Nanobody mutations at the surface of RsfS

The nanobody covers a largely hydrophobic face of the ribosomal silencing factor RsfS from Lachnospiraceae, where strands bearing aromatic and aliphatic side chains are bordered by loops and a helical stretch. All the structures and effects on binding described here come from prediction, and none from a laboratory measurement.

Target sequence: MEKEESRKLAAIAVGALEDKLGRDIKVIEIDEISPLADYFVIATGRNVNQTDAMVEATMEAAEKAGFSPDHIEGHKNGNWTLIDFKGVVVHVFDEEARGFYDLDRIWKDGKQIEPDEL

Starting nanobody: EVQLVESGGGQVETGGSLRLSCQASGSTSSIMLTAWFRQRPGKEREFVATIYIGTGLTTYGSSVKGRFTISRDNAKSTVYLQMNSLKPEDTAVYYCYAALLYGHSWGQGTQVTVSS

Structure prediction before any mutation:
Amino acid sequence: MEKEESRKLAAIAVGALEDKLGRDIKVIEIDEISPLADYFVIATGRNVNQTDAMVEATMEAAEKAGFSPDHIEGHKNGNWTLIDFKGVVVHVFDEEARGFYDLDRIWKDGKQIEPDEL
Amino acid sequence: EVQLVESGGGQVETGGSLRLSCQASGSTSSIMLTAWFRQRPGKEREFVATIYIGTGLTTYGSSVKGRFTISRDNAKSTVYLQMNSLKPEDTAVYYCYAALLYGHSWGQGTQVTVSS
């Protein structure tokens, strides 16, 4: 996936997550710290119903734009879902999981981008 | 429910190489990612590298990119860290970390010492 396509997909994912009232949405440019992906998109939902809706909206919006997920982990568990589109990896957490895994340390060397600057 | 055991640490000279292993046991199918962290003397624990178990996606800390390679052997439930071109500032205790669908686990750590 070309980086320009990855940026377009990241913007689509942010839009879908915002449409479902996702919280704490972060975009991290990771192409300098990962050989295969360009962006992480990270969001938080309040409960399993909201995280499910956020995941489904993201996949639907991506599919309409011609992007299919390569891999999905944790679908319908509610606490942590990972959607891998190759150039973009979307993480949807509930509030407890977002703070639990301390993933900000894992990703701190990436470049944080304001979602509206995509 | 997941136990992690690191191995492969030791002493090596500047410019040398080591390979660390992290073997997982227990409910290993619940692992979303495995990462290496390190704690240098007098410093906070810092991120080194991660691998997503299902996708194989990798990320690296900027201080180790190009020198370290994380990889996996899912049949053995093992994740490796190949460390090349080692420097004295790579001296640290290296910890394996697994983020699970419901929880996380840390290994006990393995010492890496890089001498001048």

Numbering is sequential along each chain, with no antibody scheme applied. At the outset, the binder's CDR2 lies across the target's Leu36, Phe40 and Leu82, CDR1 meets the target's Trp80, and CDR3 runs beside the target's Asn79 and Tyr101. Every mutation is in the binder, and each candidate is built from and compared with the running best, initially the starting nanobody.

1. Thr55→His changes a CDR2 residue that rests against the target's His71 and Asp84. The candidate scores below the starting design. It has no reliable docked position, so the contacts cannot tell us why.

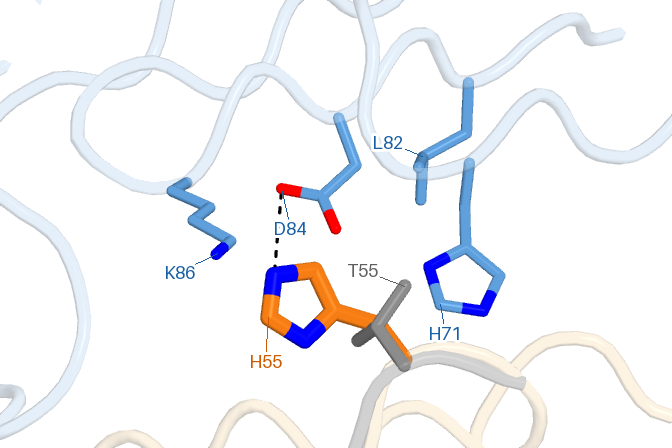
Thr55→His near the target's His71, Leu82, Asp84 and Lys86, with the old side chain in gray, the new one in orange and target residues in blue. The close-ups each come from a single predicted structure, whose polar contacts are dashed; the text goes by what most predictions agree on, which may be fewer bonds.

2. Thr55→His/Leu101→Asn pairs that mutation with one in CDR3, where the leucine's backbone hydrogen-bonds to the target's Asn79 and Tyr101. The pair is computed to be unfavorable. His55 meets the same target residues as the threonine, and the binder's Asn101 keeps the backbone bonds, so the contacts leave the drop unexplained.

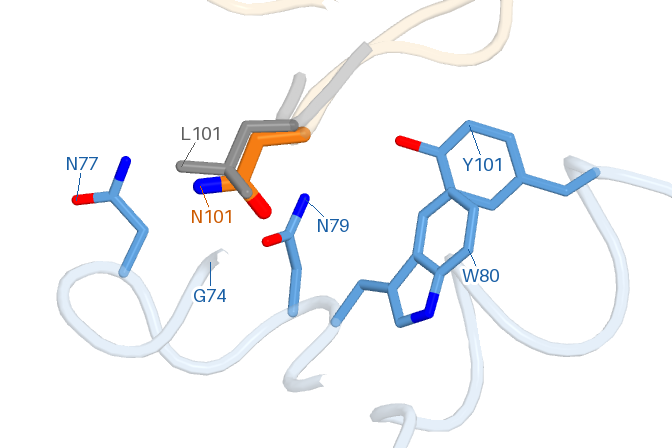
Leu101→Asn beside the target's Asn77, Asn79, Trp80 and Tyr101.

3. Tyr52→Val/Leu101→Thr alters the same CDR3 site and a CDR2 tyrosine that lies against the target's Phe40, Leu82 and His91, hydrogen-bonding to the histidine. This scores far below the running best, with no dependable pose. Valine has neither the ring's reach nor its hydroxyl, a plausible cost, though the threonine may contribute.

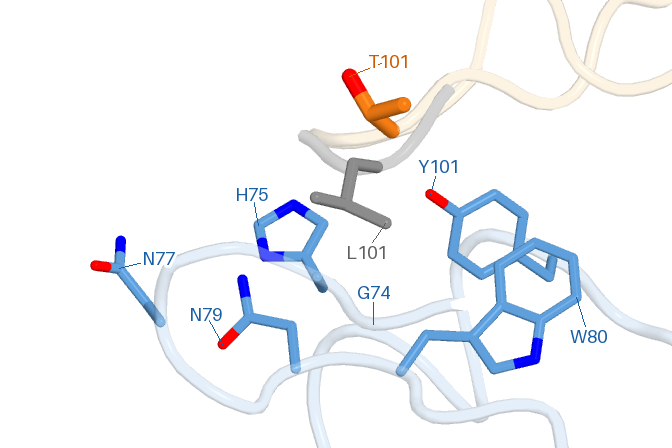
Leu101→Thr with the target's Asn77, Asn79, Trp80 and Tyr101.

4. Leu33→Asp/Tyr52→Asn/Ala99→Leu/Leu101→Ala touches all three CDRs. Besides the sites just described, it changes Leu33, which leans on the target's Trp80, and Ala99, which sits against the target's Trp80 and Tyr101. The set is computed to be strongly unfavorable, and the binder's placement is uncertain. Polar groups on a hydrophobic face and crowding at position 99 are both possible causes.

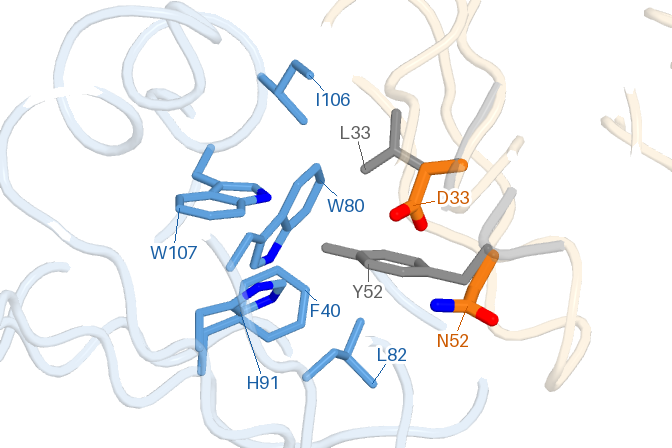
Tyr52→Asn and Leu33→Asp, laid onto the earlier pose, with the target's Phe40, Trp80, Leu82 and His91.

5. In Leu33→Phe/Leu57→Gln/Leu100→His/Gly103→Arg, the original Leu33 contacts the target's Trp80, and Leu57 the target's Leu36, Ala37 and Phe40. The binder's Leu100 makes a backbone hydrogen bond to the target's Tyr101, while Gly103 grazes that tyrosine and the target's Phe100. The candidate scores far below the running best and finds no convincing pose. Glutamine may suit its nonpolar surroundings poorly, but its effect cannot be separated from the others.

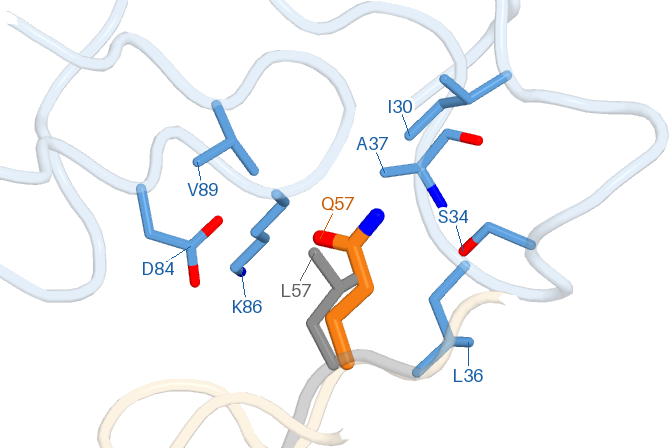
Leu57→Gln, laid onto the earlier pose, among the target's Ile30, Ser34, Leu36 and Ala37.

6. Leu57→Phe acts alone on the side chain tucked against the target's Leu36, Ala37 and Phe40. It is computed to be strongly unfavorable. No trustworthy pose emerges, and since phenylalanine is also hydrophobic, the likely problem is shape: the site may lack room for a rigid ring.

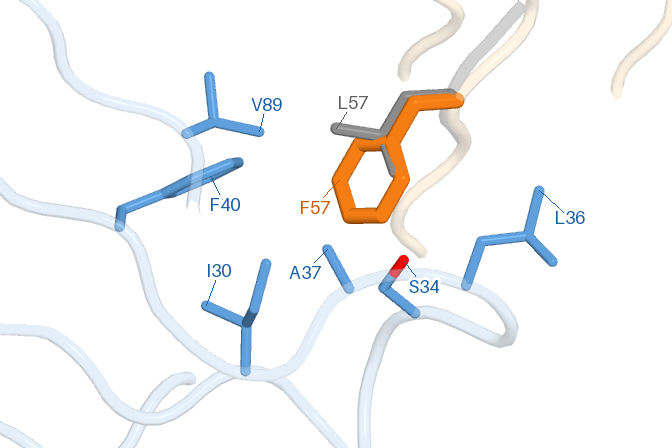
Leu57→Phe, laid onto the earlier pose, near the target's Leu36, Ala37, Phe40 and Val89.

7. Leu33→Arg/Gly103→Thr replaces the leucine on the target's Trp80 and the glycine at the edge of the target's Phe100 and Tyr101. The result scores far below the running best, without a well-defined complex. A long, charged side chain may fit badly at position 33, or CDR3 may need the glycine's flexibility.

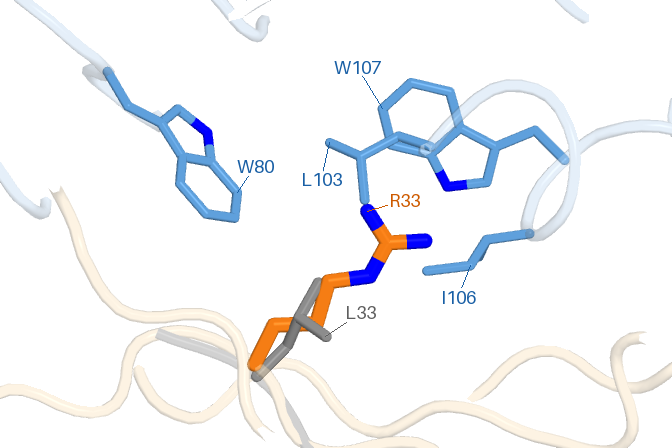
Leu33→Arg, laid onto the earlier pose, with the target's Trp80, Leu103, Ile106 and Trp107.

8. Met32→Tyr/Thr55→Lys changes a CDR1 methionine lying on the target's Glu73 and Trp80, along with the threonine by the target's His71 and Asp84. Together they are computed to be strongly unfavorable, and the docking is unreliable. Lysine might be expected to pair with the aspartate, but nothing here supports that, and tyrosine may fit less easily than flexible methionine.

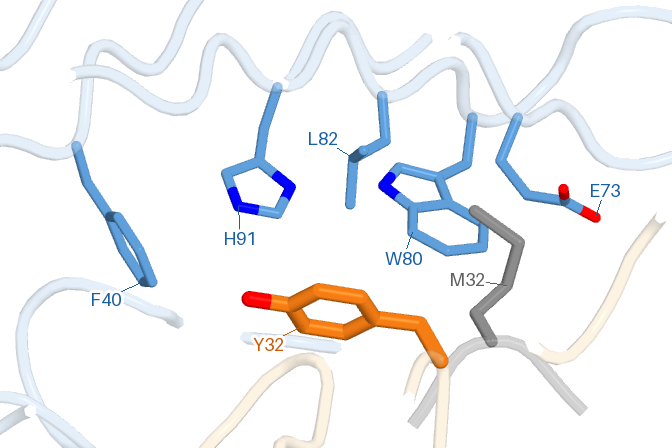
Met32→Tyr beside the target's Glu73, Trp80 and Leu82.

9. Tyr97→Phe/Leu101→Ile makes two conservative changes in CDR3. Tyr97 only brushes the target's Tyr101 and Ile106, while the leucine bonds through its backbone to the target's Asn79 and Tyr101. This candidate scores far below the running best and has no secure pose. The contacts give no clear reason, although branching next to the backbone at position 101, shared by isoleucine and the earlier threonine, could disturb the loop.

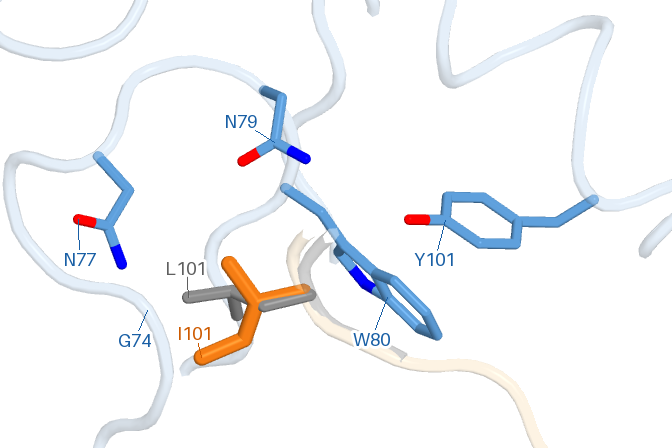
Leu101→Ile, laid onto the earlier pose, near the target's Asn77, Asn79, Trp80 and Tyr101.

10. Met32→Ile/Tyr52→Ser alters the methionine on the target's Glu73 and Trp80 and the tyrosine on the target's Phe40, Leu82 and His91. The combination is computed to be strongly unfavorable, with no credible placement. Valine, asparagine and serine at position 52 have now all accompanied large drops, which suggests that the ring matters, though none was tried alone.

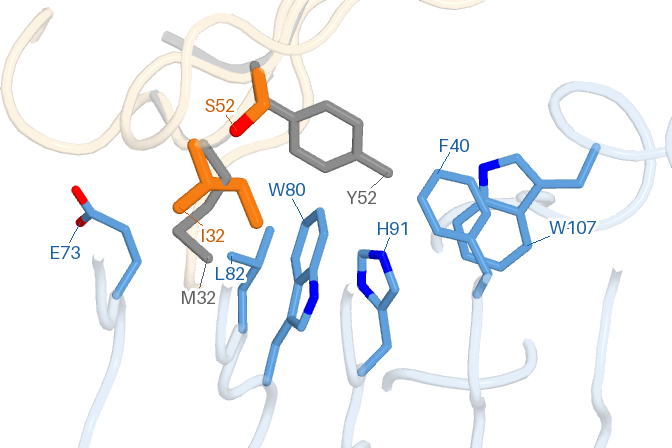
Tyr52→Ser and Met32→Ile, laid onto the earlier pose, with the target's Phe40, Glu73, Trp80, Leu82 and His91.

11. Thr55→His/Thr59→Phe/Leu100→Tyr/Leu101→Asn extends candidate 2 at Thr59, which touches the target's Phe40, and at Leu100, whose backbone bonds to the target's Tyr101. It scores above the starting design and becomes the running best, carrying all four mutations forward. Phe59 reaches a hydrophobic cluster formed by the target's Ile30, Ile33, Phe40, Ile106 and Trp107. His55 hydrogen-bonds to the target backbone at Leu36 and Lys86, and the binder's Asn101 to the target backbone at Trp80. The binder's Tyr100 keeps its backbone bond, and Tyr102 now makes backbone bonds to the target's Asn79 and Tyr101, while some framework contacts disappear. The comparison with candidate 2 points to the added pair at 59 and 100. Filling the cluster with a ring is an attractive explanation, but neither mutation is isolated.

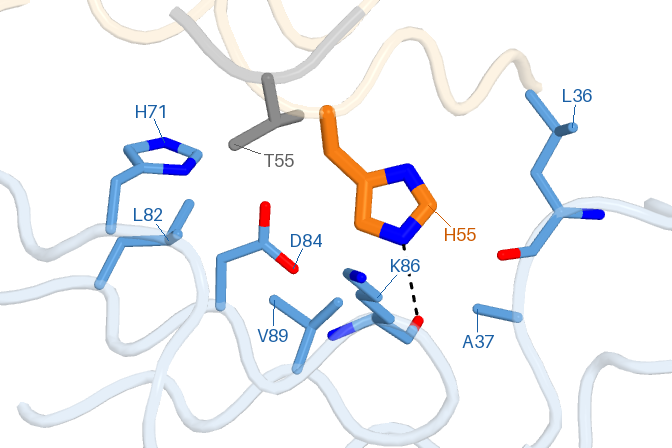
Thr55→His with the target's Leu36, Asp84, Lys86 and Val89.

12. Tyr100→Pro/Tyr102→Asn changes two CDR3 residues whose backbones bond to the target's Tyr101. The binder's Tyr102 also lies along the target's Gly78 and Asn79, bonding to the latter. The candidate scores far below the running best and cannot be placed with confidence. Proline lacks a backbone NH and constrains the loop, while asparagine offers less packing surface, so either could be responsible.

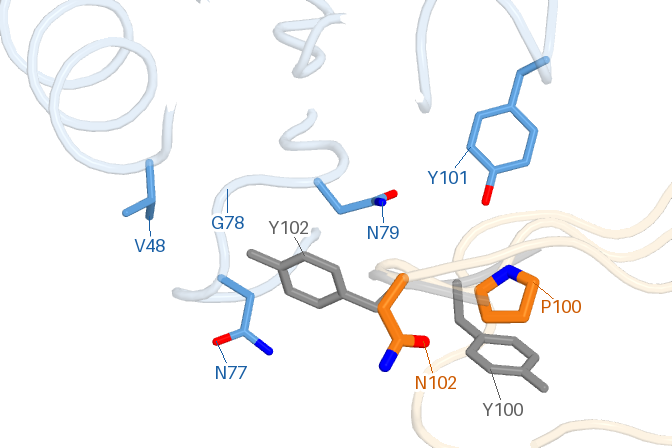
Tyr102→Asn and Tyr100→Pro by the target's Asn77, Gly78, Asn79 and Tyr101.

13. Thr58→Trp/Tyr97→Glu replaces residues that are marginal in the running best: Thr58 skims the target's Ile33 and Ser34, and Tyr97 the target's Tyr101. The pair is computed to be strongly favorable, and both mutations are carried forward. Trp58 lies against the target's Ser34 and Pro35 and restores a backbone hydrogen bond to Ser34 seen in the starting design. Glu97 has no persistent target contact. The binder's Gly103 gains a backbone bond to the target's Tyr101, while His55 loses its bond to the target's Leu36. A broad indole suits a proline surface and may explain the gain, but an indirect effect of Glu97 on CDR3 remains possible.

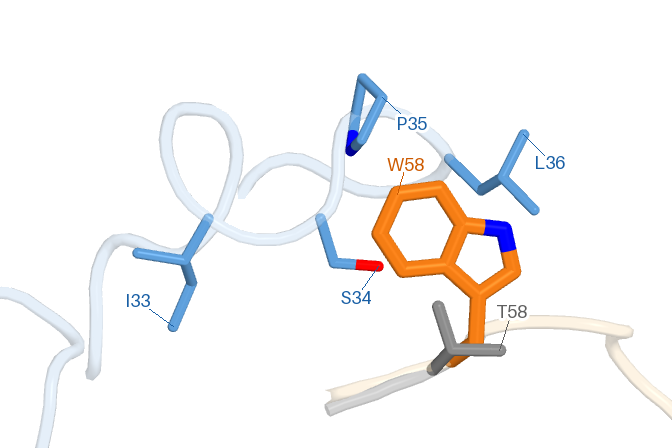
Thr58→Trp against the target's Ile33, Ser34, Pro35 and Leu36.

14. Leu57→Ile reshapes the side chain now touching the target's Ile30, Leu36, Ala37 and Phe40. It scores above the running best and takes its place. Isoleucine trades the contact with the target's Ile30 for one with Ser34 and keeps the rest. Taken with the earlier phenylalanine and glutamine, this suggests a snug site for an aliphatic residue, where the position of the branch tunes the fit.

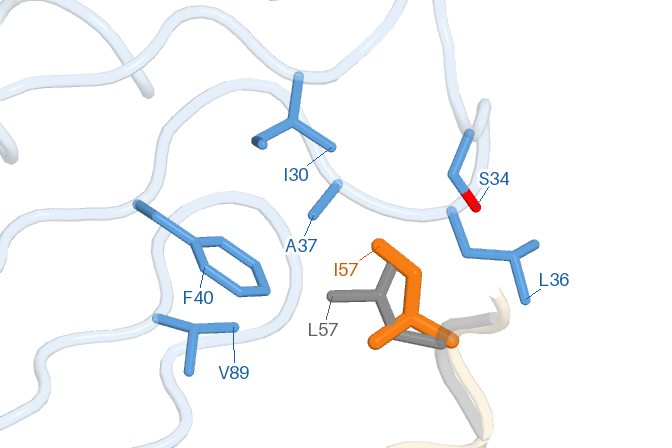
Leu57→Ile among the target's Ile30, Ser34, Leu36, Ala37 and Phe40.

15. Ile31→Val/Leu33→Phe/Tyr102→Asp/Gly103→Leu spans CDR1 and CDR3. Ile31 hardly reaches the target's Glu73, whereas Leu33 contacts the target's Trp80 and Leu103. The binder's Tyr102 packs and hydrogen-bonds along the target's Asn77 to Asn79, and both it and Gly103 make backbone bonds to the target's Tyr101. The set is computed to be strongly unfavorable, leaving no reliable pose. Lost aromatic packing at 102 or added bulk at 33 or 103 could each account for this.

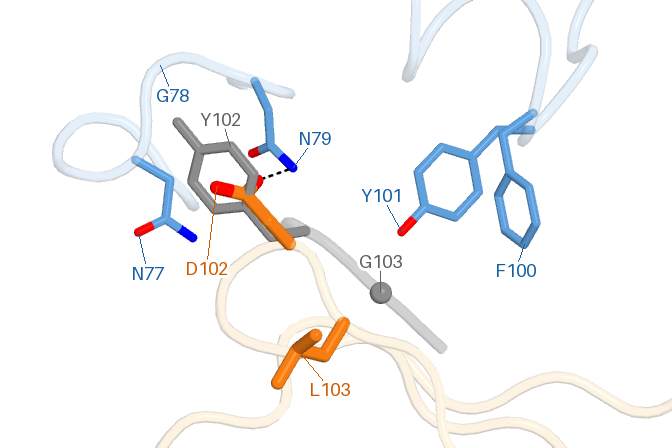
Tyr102→Asp and Gly103→Leu near the target's Asn77, Gly78, Asn79, Phe100 and Tyr101.

16. Tyr52→Phe removes only the hydroxyl from the residue that lies on the target's Phe40 and Leu82 and hydrogen-bonds to the target's His91. The candidate scores below the running best. The ring keeps its packing and also touches the target's Trp80, but the hydrogen bond is gone, and the binder's His55 loses its contacts with the target's Leu36 and Lys86. The hydroxyl probably helps hold CDR2 in position, and the retained ring may explain why the drop is milder than with the smaller replacements.

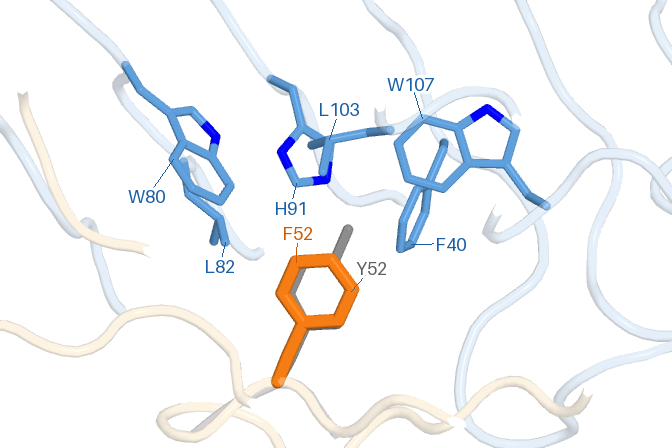
Tyr52→Phe with the target's Phe40, Trp80, Leu82 and His91.

The best design overall is candidate 14, which carries Thr55→His/Leu57→Ile/Thr58→Trp/Thr59→Phe/Tyr97→Glu/Leu100→Tyr/Leu101→Asn. It scores far above the starting nanobody, and its interface is predicted with confidence.

Final nanobody: EVQLVESGGGQVETGGSLRLSCQASGSTSSIMLTAWFRQRPGKEREFVATIYIGHGIWFYGSSVKGRFTISRDNAKSTVYLQMNSLKPEDTAVYYCEAAYNYGHSWGQGTQVTVSS

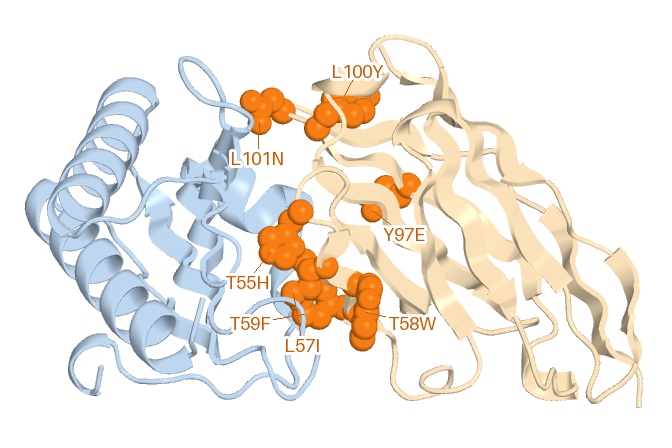
The whole final complex, with the target in pale blue, the binder in pale orange and the side chains that differ from the start as orange spheres.

On this target, the predictions favor a CDR2 that combines close hydrophobic packing with well-placed hydrogen bonds. The clearest evidence is for tyrosine at binder position 52, bonded to the target's His91, and a compact aliphatic residue at 57, preferably isoleucine, against the target's Leu36, Ala37 and Phe40. Tryptophan at 58 over the target's Pro35 and phenylalanine at 59 in the cluster around the target's Trp107 are favored as parts of combinations. Histidine at 55 appears useful only in context, since it is unfavorable alone.

Elsewhere, the predictions favor keeping the binder's Met32, Leu33 and Ala99 around the target's Trp80. They also favor a CDR3 able to hydrogen-bond to the target's Asn79 and Tyr101, here through binder residues Tyr100, Asn101, Tyr102 and Gly103. They argue against phenylalanine at 57 and against losing the hydroxyl at 52. Less certainly, because these changes came only in groups, they disfavor small residues at 52, charge or extra bulk at 33, proline at 100, short polar residues at 102 and replacing the glycine at 103.